# A nanobody against a rosid TIR domain-containing protein

Target, a TIR domain-containing protein from rosids: MEAIKDSAATIAVISRRYADSRWCLEELARVVEYRKLLLPVFYQVDPSHVRKQKGPFEQDFLNLEERFGVEKVARWRRAMEKAGGISGWDSRIWE

Starting nanobody, numbered sequentially along its chain: QVQLQESGGGLVQAGGSLRLSCAASGRTSSILVVGWFRQAPGKEREFVAAIGWRDGNPKYVDSVKGRFTISRDNSKNTVYLEMNSLKPEDTAVYYCGAVPPGPTYSVDKGGGLYWGQGTQVTVSS

A model of the two together, with the target as the first chain:
Amino acid sequence: MEAIKDSAATIAVISRRYADSRWCLEELARVVEYRKLLLPVFYQVDPSHVRKQKGPFEQDFLNLEERFGVEKVARWRRAMEKAGGISGWDSRIWE
Amino acid sequence: QVQLQESGGGLVQAGGSLRLSCAASGRTSSILVVGWFRQAPGKEREFVAAIGWRDGNPKYVDSVKGRFTISRDNSKNTVYLEMNSLKPEDTAVYYCGAVPPGPTYSVDKGGGLYWGQGTQVTVSS
């Protein structure tokens, strides 16, 4: 199997729709788990809502838990928590 | 929608300096971040530095901190990478990439970013 830890970076544009489907969350979780460099752009969202899965993300995560169960979704919540804690770019201050 | 053109690469001795330019054209108002990335032969493309398009806030990979400076000239829609104290291990093709609004991107996969054609930097010992 190919070595998974590398120096590649992921720039994640995290908007209010980021958790609409599991695919963005799956990619984010892989980046966090492989310990790749992650550089978030918080696009018109509060980073604390990303960290806590609140605000625009709250209902999306509740829906995901109903569909996939709390244990499976916990992996995605941990990824969002990690991403929301990284010093990135916060677009709200650009206006 | 966005076109990027790198320039400024070349051959330089270890310890030397170069300044790379990335000129952006097209729908540049949608750009969130412009970054510099590099790819040595046989290796994956790796992140070097990035700057917020609107706020000028820079980020760097640890291996270049203190040696490289990323900056932006708003009047020219151009991002610069000033490279000092160059080492042979900095030898690579340097690409600029522009990040639009959208989902997660991985630099080693190139998805979702606008890319320039690259400029070669060769640092001889």

All structures and outcomes here are computed predictions, not measurements.

## The binding loops and the target's strands

Q: The binder's CDR2 residues Gly52 and Asp55 respectively graze target Trp89 and hydrogen-bond to target Trp94; CDR3's Pro101 rests on target Tyr43. Would Gly52Leu, Asp55Leu and Pro101Asn strengthen the grip?

A: No, the predicted grip weakens greatly, so the starting design remains the current lead. Both leucines meet the tryptophans, but losing the hydrogen bond and the Tyr43 contact probably costs more.

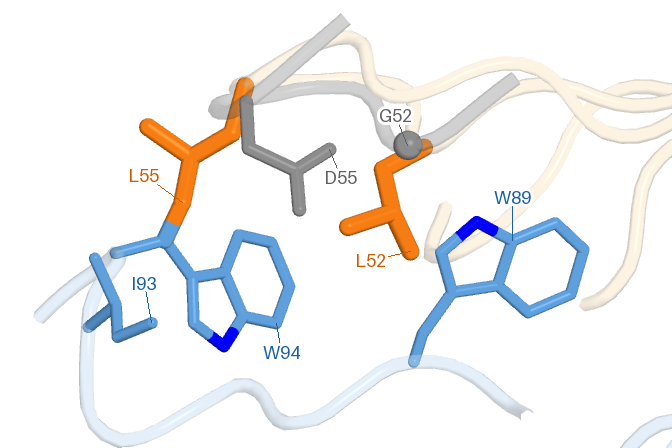
Asp55Leu and Gly52Leu near target Trp89 and Trp94, with old side chains gray, new ones orange and target residues blue. These views use one predicted model apiece and draw its polar contacts as dashes; the text follows the consensus of the predictions, so the two can differ.

Q: In CDR3, Thr104 brushes target Ile11 and Ala12, and Val107 brushes target Ala9. Do Thr104Val and Val107Arg hurt binding?

A: No, predicted binding is essentially unchanged, and the lead stands. The replacements also make only glancing contacts.

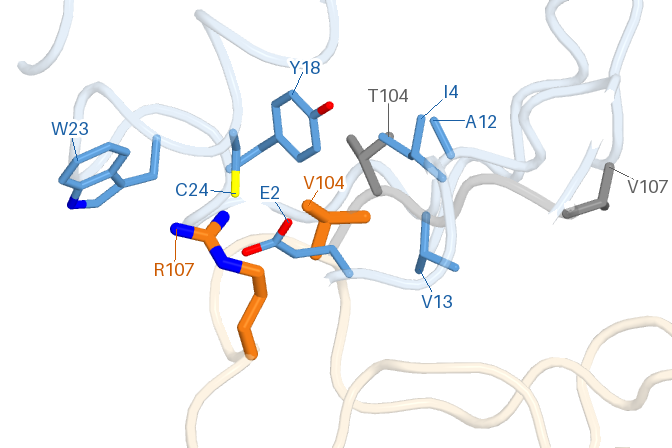
Thr104Val and Val107Arg with target Val13, Trp23 and Cys24.

Q: CDR1's Leu32 nestles against target Val13, Val41, Tyr43 and Trp94, while Thr104 skims target Ile11 and Ala12. Would Leu32Glu with Thr104Val be worth keeping?

A: No, predicted binding declines sharply. Glu32 hydrogen-bonds to target Ser91 but keeps only Tyr43 of its former partners. Thr104Val was tolerated in the previous variant, so charge in this hydrophobic patch is the likelier problem.

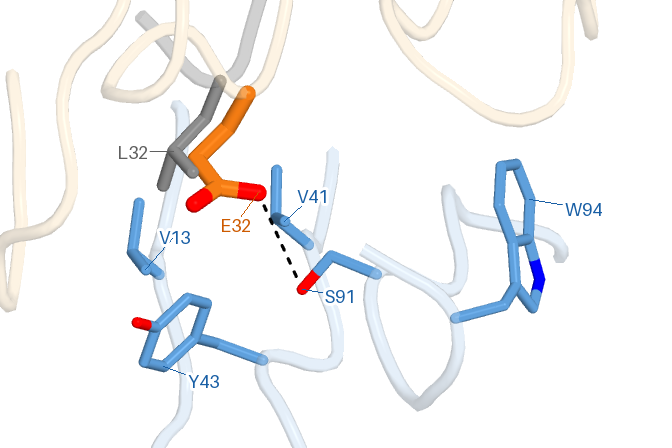
Leu32Glu among target Val13, Val41, Tyr43, Ser91 and Trp94.

Q: Asp55 hydrogen-bonds to target Trp94, and Pro101 lies on target Tyr43. Would Asp55Glu and Pro101Arg tighten the hold?

A: No, the modelled hold weakens. Arg101 gains a salt bridge to target Glu95, but the binder shifts, losing the hydrogen bond and packing on target Ile11 and Val13, probably a poor trade.

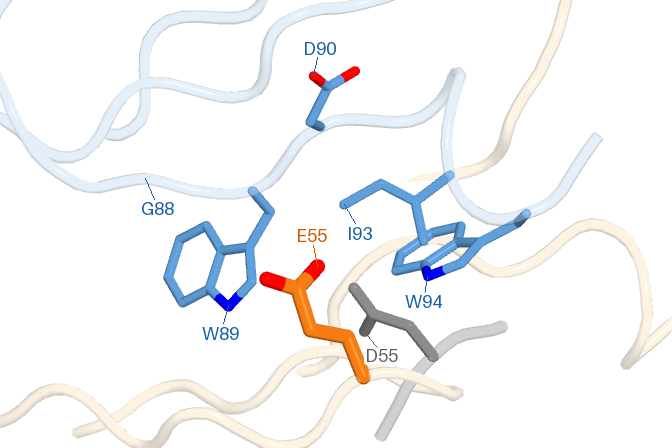
Asp55Glu near target Trp89 and Trp94.

Q: Gly52 grazes target Trp89, and CDR3's Gly111 has no lasting partner. Do Gly52Ser and Gly111Asp hurt?

A: Yes, they hurt predicted binding. Ser52 meets target Trp89 and Trp94, Asp111 stays free, and the binder's Leu32 leaves target Val41. Even a small side chain at 52 may disturb the fit.

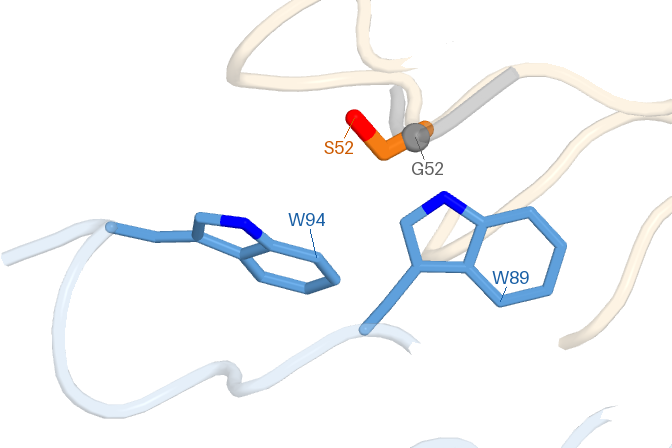
Gly52Ser beside target Trp89 and Trp94.

Q: In CDR3, Pro103 skims target Val13 and Cys24, and Thr104 skims target Ile11 and Ala12. Are Pro103Ala and Thr104Ser worth adopting?

A: Not especially; predicted binding barely changes. The smaller residues also touch lightly, suggesting there was little to lose.

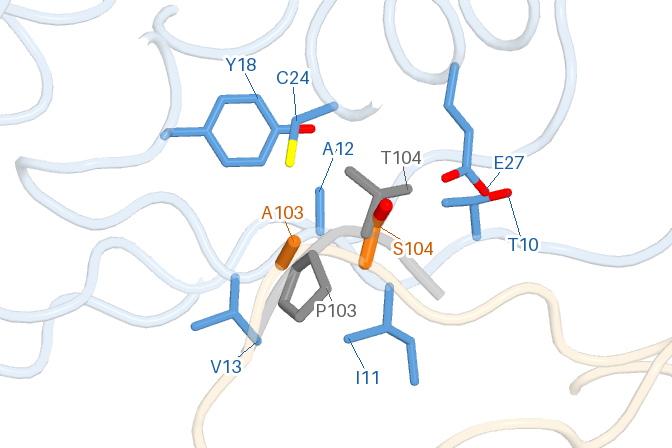
Thr104Ser and Pro103Ala near target Val13, Tyr18 and Cys24.

Q: Leu32 occupies the hydrophobic patch, Gly102 grazes target Val13, and Asp108 forms a salt bridge with target Lys36. Would Leu32Phe, Gly102Ser and Asp108Glu strengthen binding?

A: No, predicted binding weakens. Glu108 keeps the bridge and adds a hydrogen bond to target Thr10, but Phe32 and Ser102 both miss Val13, which may matter more.

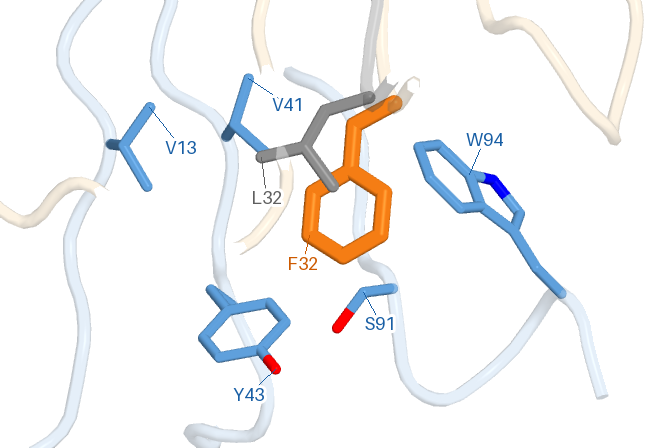
Leu32Phe among target Val13, Val41, Tyr43 and Trp94.

Q: Leu32 and Pro101 both contact target Tyr43, while CDR3's Ser106 brushes target Thr10 and Glu27. Do Leu32Ile, Pro101Arg and Ser106Val hurt?

A: Yes, computed binding suffers. Arg101 retains Tyr43 and Val106 remains peripheral, but Ile32 loses target Val41 and Tyr43. The patch seems sensitive to shape as well as hydrophobicity.

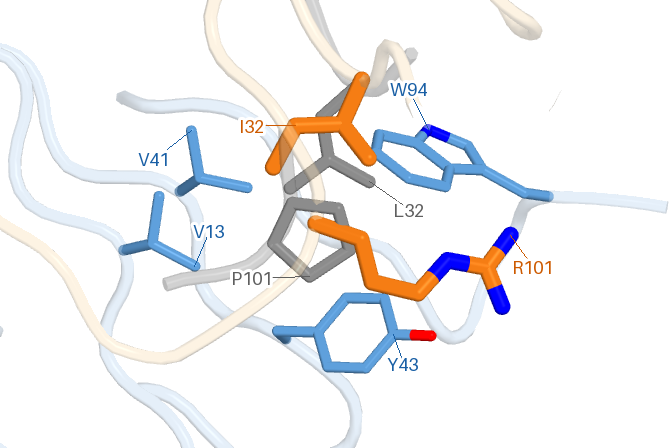
Leu32Ile and Pro101Arg near target Val41 and Tyr43.

## CDR3 and the target's helix

Q: Pro103 lightly touches target Val13 and Cys24, as Ser106 does target Thr10 and Glu27. Would Pro103Phe and Ser106Tyr be worth keeping?

A: Yes, predicted binding improves, and this variant becomes the current lead. Phe103 lies against target Arg17, Tyr18 and Cys24 and forms a backbone hydrogen bond with Val13. Tyr106 covers Thr10 and Glu27, hydrogen-bonding to the latter. The rings probably fill space the smaller residues left empty, though their separate contributions are unknown.

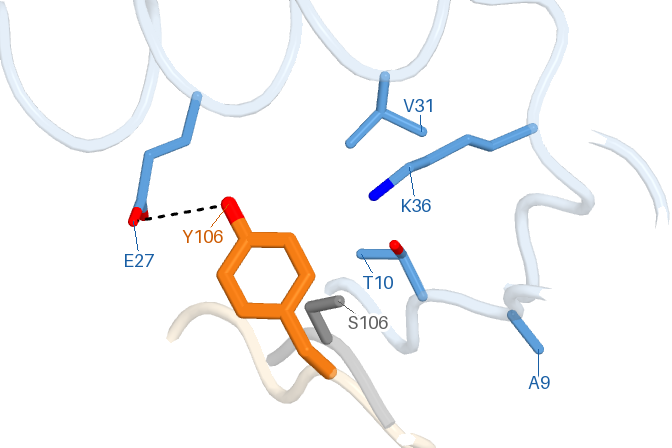
Ser106Tyr with target Thr10, Glu27 and Val31.

Q: Asp55 now grazes target Trp89, Pro101 rests on target Tyr43, and Tyr106 hydrogen-bonds to target Glu27. Would Asp55Gly, Pro101His and Tyr106Phe strengthen the grip?

A: No, the predicted grip loosens. Phe106 still packs but lacks the hydroxyl that bonded to Glu27. The binder also shifts, drawing its Phe103 off target Tyr18, so the hydroxyl may be only part of the explanation.

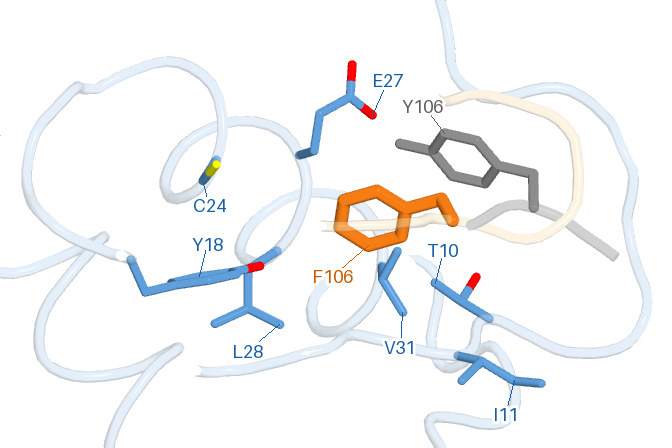
Tyr106Phe beside target Thr10, Glu27 and Val31.

## Around target Trp89 and the neighbouring strands

Q: Gly52 and Asp55 skim target Trp89, and CDR3's Val99 sits on target Ile11. Do Gly52Val, Asp55Phe and Val99Phe hurt?

A: Yes, predicted binding falls steeply. No reliable bound arrangement emerges, so crowding by three larger residues is only a guess.

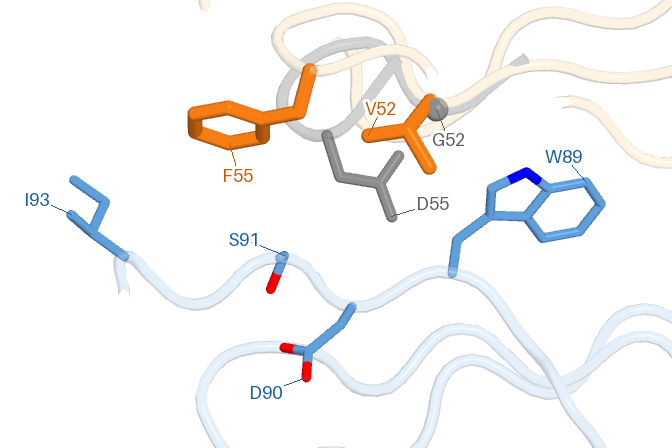
Asp55Phe and Gly52Val overlaid on the lead's pose near target Trp89 and Asp90.

Q: CDR2's Asn57 packs against target Trp89 and bonds to it through the backbone; Arg54 and Gly111 have no steady partners. Are Arg54Ser, Asn57Lys and Gly111Asp worth adopting?

A: Yes, predicted binding improves, and all three pass into the new lead. Lys57 keeps the backbone bond and adds a hydrogen bond to target Gly88's backbone, plausibly helped by its long reach. Ser54 brushes target Asp90, Ser91 and Ile93, while Asp111 remains free. No change can be credited alone.

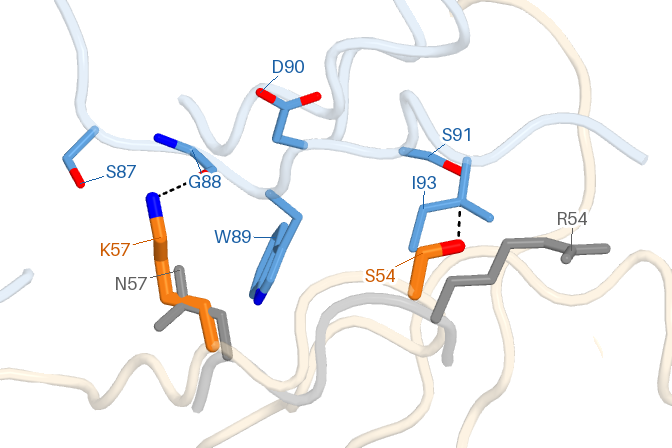
Asn57Lys and Arg54Ser along target Gly88, Trp89 and Asp90.

Q: Lys57 bonds to target Gly88 and Trp89, Pro58 has no stable contact, and Val107 pairs with target Ala9's backbone. Would Lys57Tyr, Pro58Met and Val107Met strengthen binding?

A: No, predicted binding is much weaker. Tyr57 trades the Gly88 bond for packing, while Met107 preserves valine's contacts. That hardly explains so large a drop; removing Pro58 may also loosen CDR2.

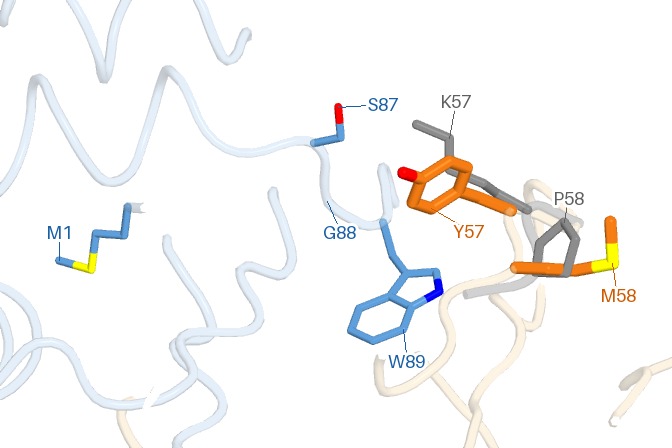
Lys57Tyr and Pro58Met near target Ser87, Gly88 and Trp89.

Q: Gly52 grazes target Trp89, Val99 contacts target Ile11, and Tyr105 pairs with Ile11's backbone while covering target Val13. Do Gly52Pro, Val99Gly and Tyr105Arg hurt?

A: Yes, they badly hurt predicted binding, leaving no trustworthy pose. Stripping hydrophobic cover from this strand is one possible cause, and constraining CDR2 with proline is another.

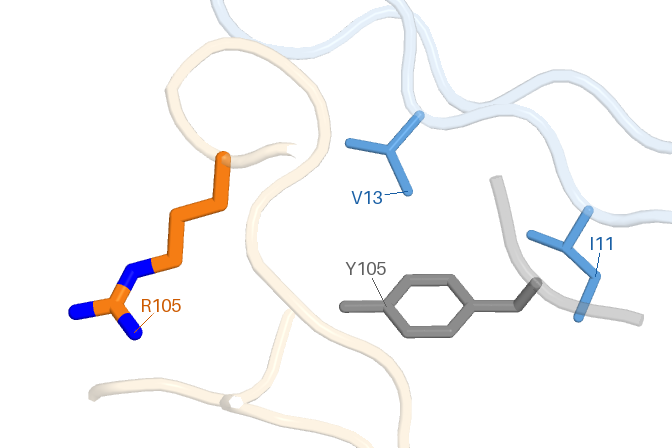
Tyr105Arg overlaid on the lead's pose beside target Ile11 and Val13.

Q: Leu32 contacts target Val13, Val41 and Tyr43, Gly52 skims target Trp89, and Pro101 meets Tyr43. Would Leu32Ile, Gly52Arg and Pro101Gly be worth keeping?

A: No, predicted binding declines drastically. Without a dependable pose, contacts cannot explain why, but every earlier variant altering any of these positions also lost ground.

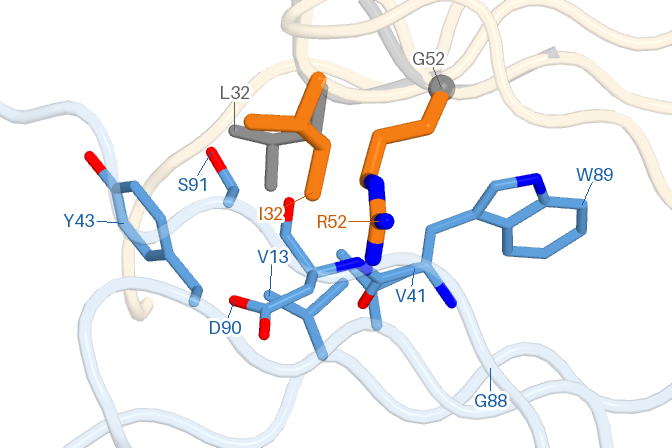
Leu32Ile and Gly52Arg overlaid on the lead's pose near target Val41, Tyr43 and Trp89.

Q: CDR2's Ala50 sits against target Trp89, Lys57 bonds to target Gly88 and Trp89, and Tyr105 pairs with target Ile11. Would Ala50Tyr, Lys57Asn and Tyr105Leu tighten the hold?

A: No, the modelled hold is far weaker. The binder shifts: Tyr50 meets target Leu39, Asn57 disengages, and Leu105 loses the backbone pairing. Asparagine served at 57 in earlier leads, so bulk at 50 or losing the ring at 105 is more suspect.

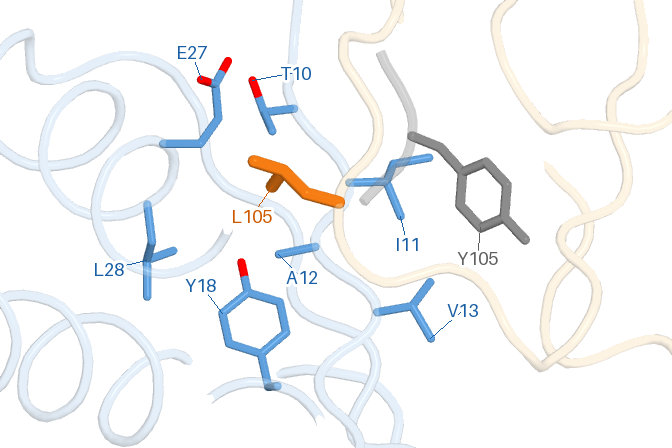
Tyr105Leu near target Ile11, Ala12 and Glu27, with the lead overlaid on the variant's pose.

## CDR3 along target Ala9 to Val13

Q: Gly52 grazes target Trp89, Gly102 grazes target Val13, and Phe103 bonds to Val13's backbone while contacting target Tyr18 and Cys24. Do Gly52Glu, Gly102Thr and Phe103Tyr hurt?

A: Yes, predicted binding drops sharply. Glu52 and Thr102 gain packing, but the binder moves, and Tyr103 swaps its old partners for target Ser15, Arg17 and Tyr43. The added bulk may displace both loops.

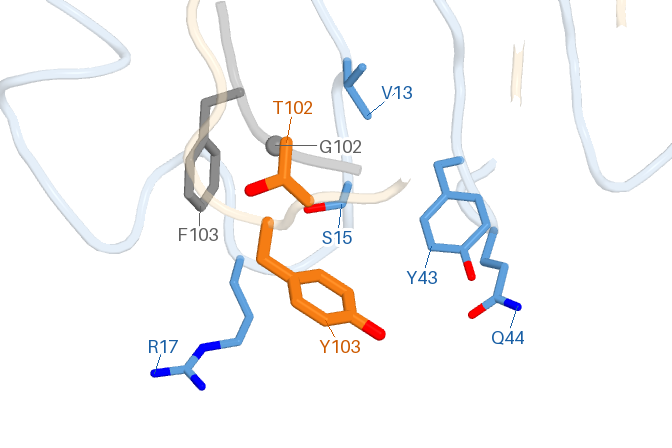
Phe103Tyr and Gly102Thr near target Val13, Ser15 and Arg17, with the lead overlaid on the variant's pose.

Q: Phe103 and Tyr106 cover the target helix at Cys24, Glu27 and Val31, and Val107 pairs with target Ala9. Are Phe103Ser, Tyr106Ser and Val107Ser worth adopting?

A: No, predicted binding declines. The binder shifts and the serines make fleeting contact at most. Backbone bonds to target Ala9 and Val13 vanish too, suggesting that side-chain packing supports them.

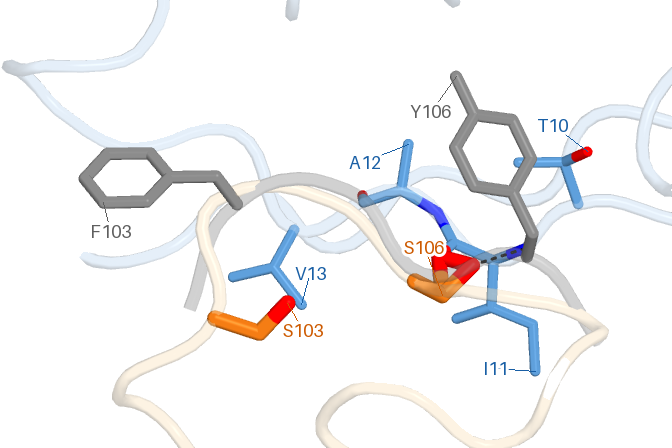
Tyr106Ser and Phe103Ser near target Thr10 and Val13, with the lead overlaid on the variant's pose.

## The whole interface

The best design carries Arg54Ser, Asn57Lys, Pro103Phe, Ser106Tyr and Gly111Asp. It is predicted to bind far better than the starting nanobody, with a confidently modelled interface.

Final sequence: QVQLQESGGGLVQAGGSLRLSCAASGRTSSILVVGWFRQAPGKEREFVAAIGWSDGKPKYVDSVKGRFTISRDNSKNTVYLEMNSLKPEDTAVYYCGAVPPGFTYYVDKGDGLYWGQGTQVTVSS

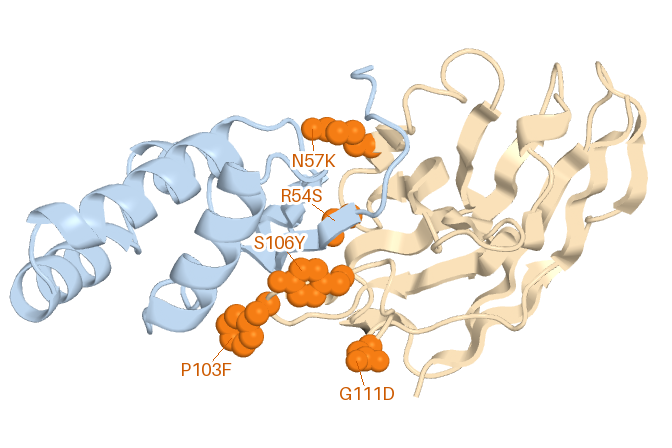
The final complex, with the target pale blue, the binder pale orange and the changed side chains as orange spheres.

The predictions favor a CDR3 that runs along the target's strand, with binder Phe103, Tyr105 and Val107 forming backbone bonds to target Val13, Ile11 and Ala9. Aromatic side chains suit this stretch: phenylalanine at 103 against target Tyr18 and Cys24, tyrosine at 105 over target Val13, and tyrosine at 106 bonding to target Glu27.

They also favor compact hydrophobic contacts: binder Leu32 on target Val13, Val41 and Tyr43, Val99 on target Ile11, and Pro101 on Tyr43. Around target Trp89, they prefer small binder residues at 50 and 52, with Asp55, Lys57 and Lys59 hydrogen-bonding to the target backbone at Asp90, Gly88 and Ser87.

They argue against charge or altered shape at binder position 32, replacing Gly52 or Pro101, and shrinking the CDR3 aromatics. Because every variant combines changes, these preferences are inferences rather than isolated effects.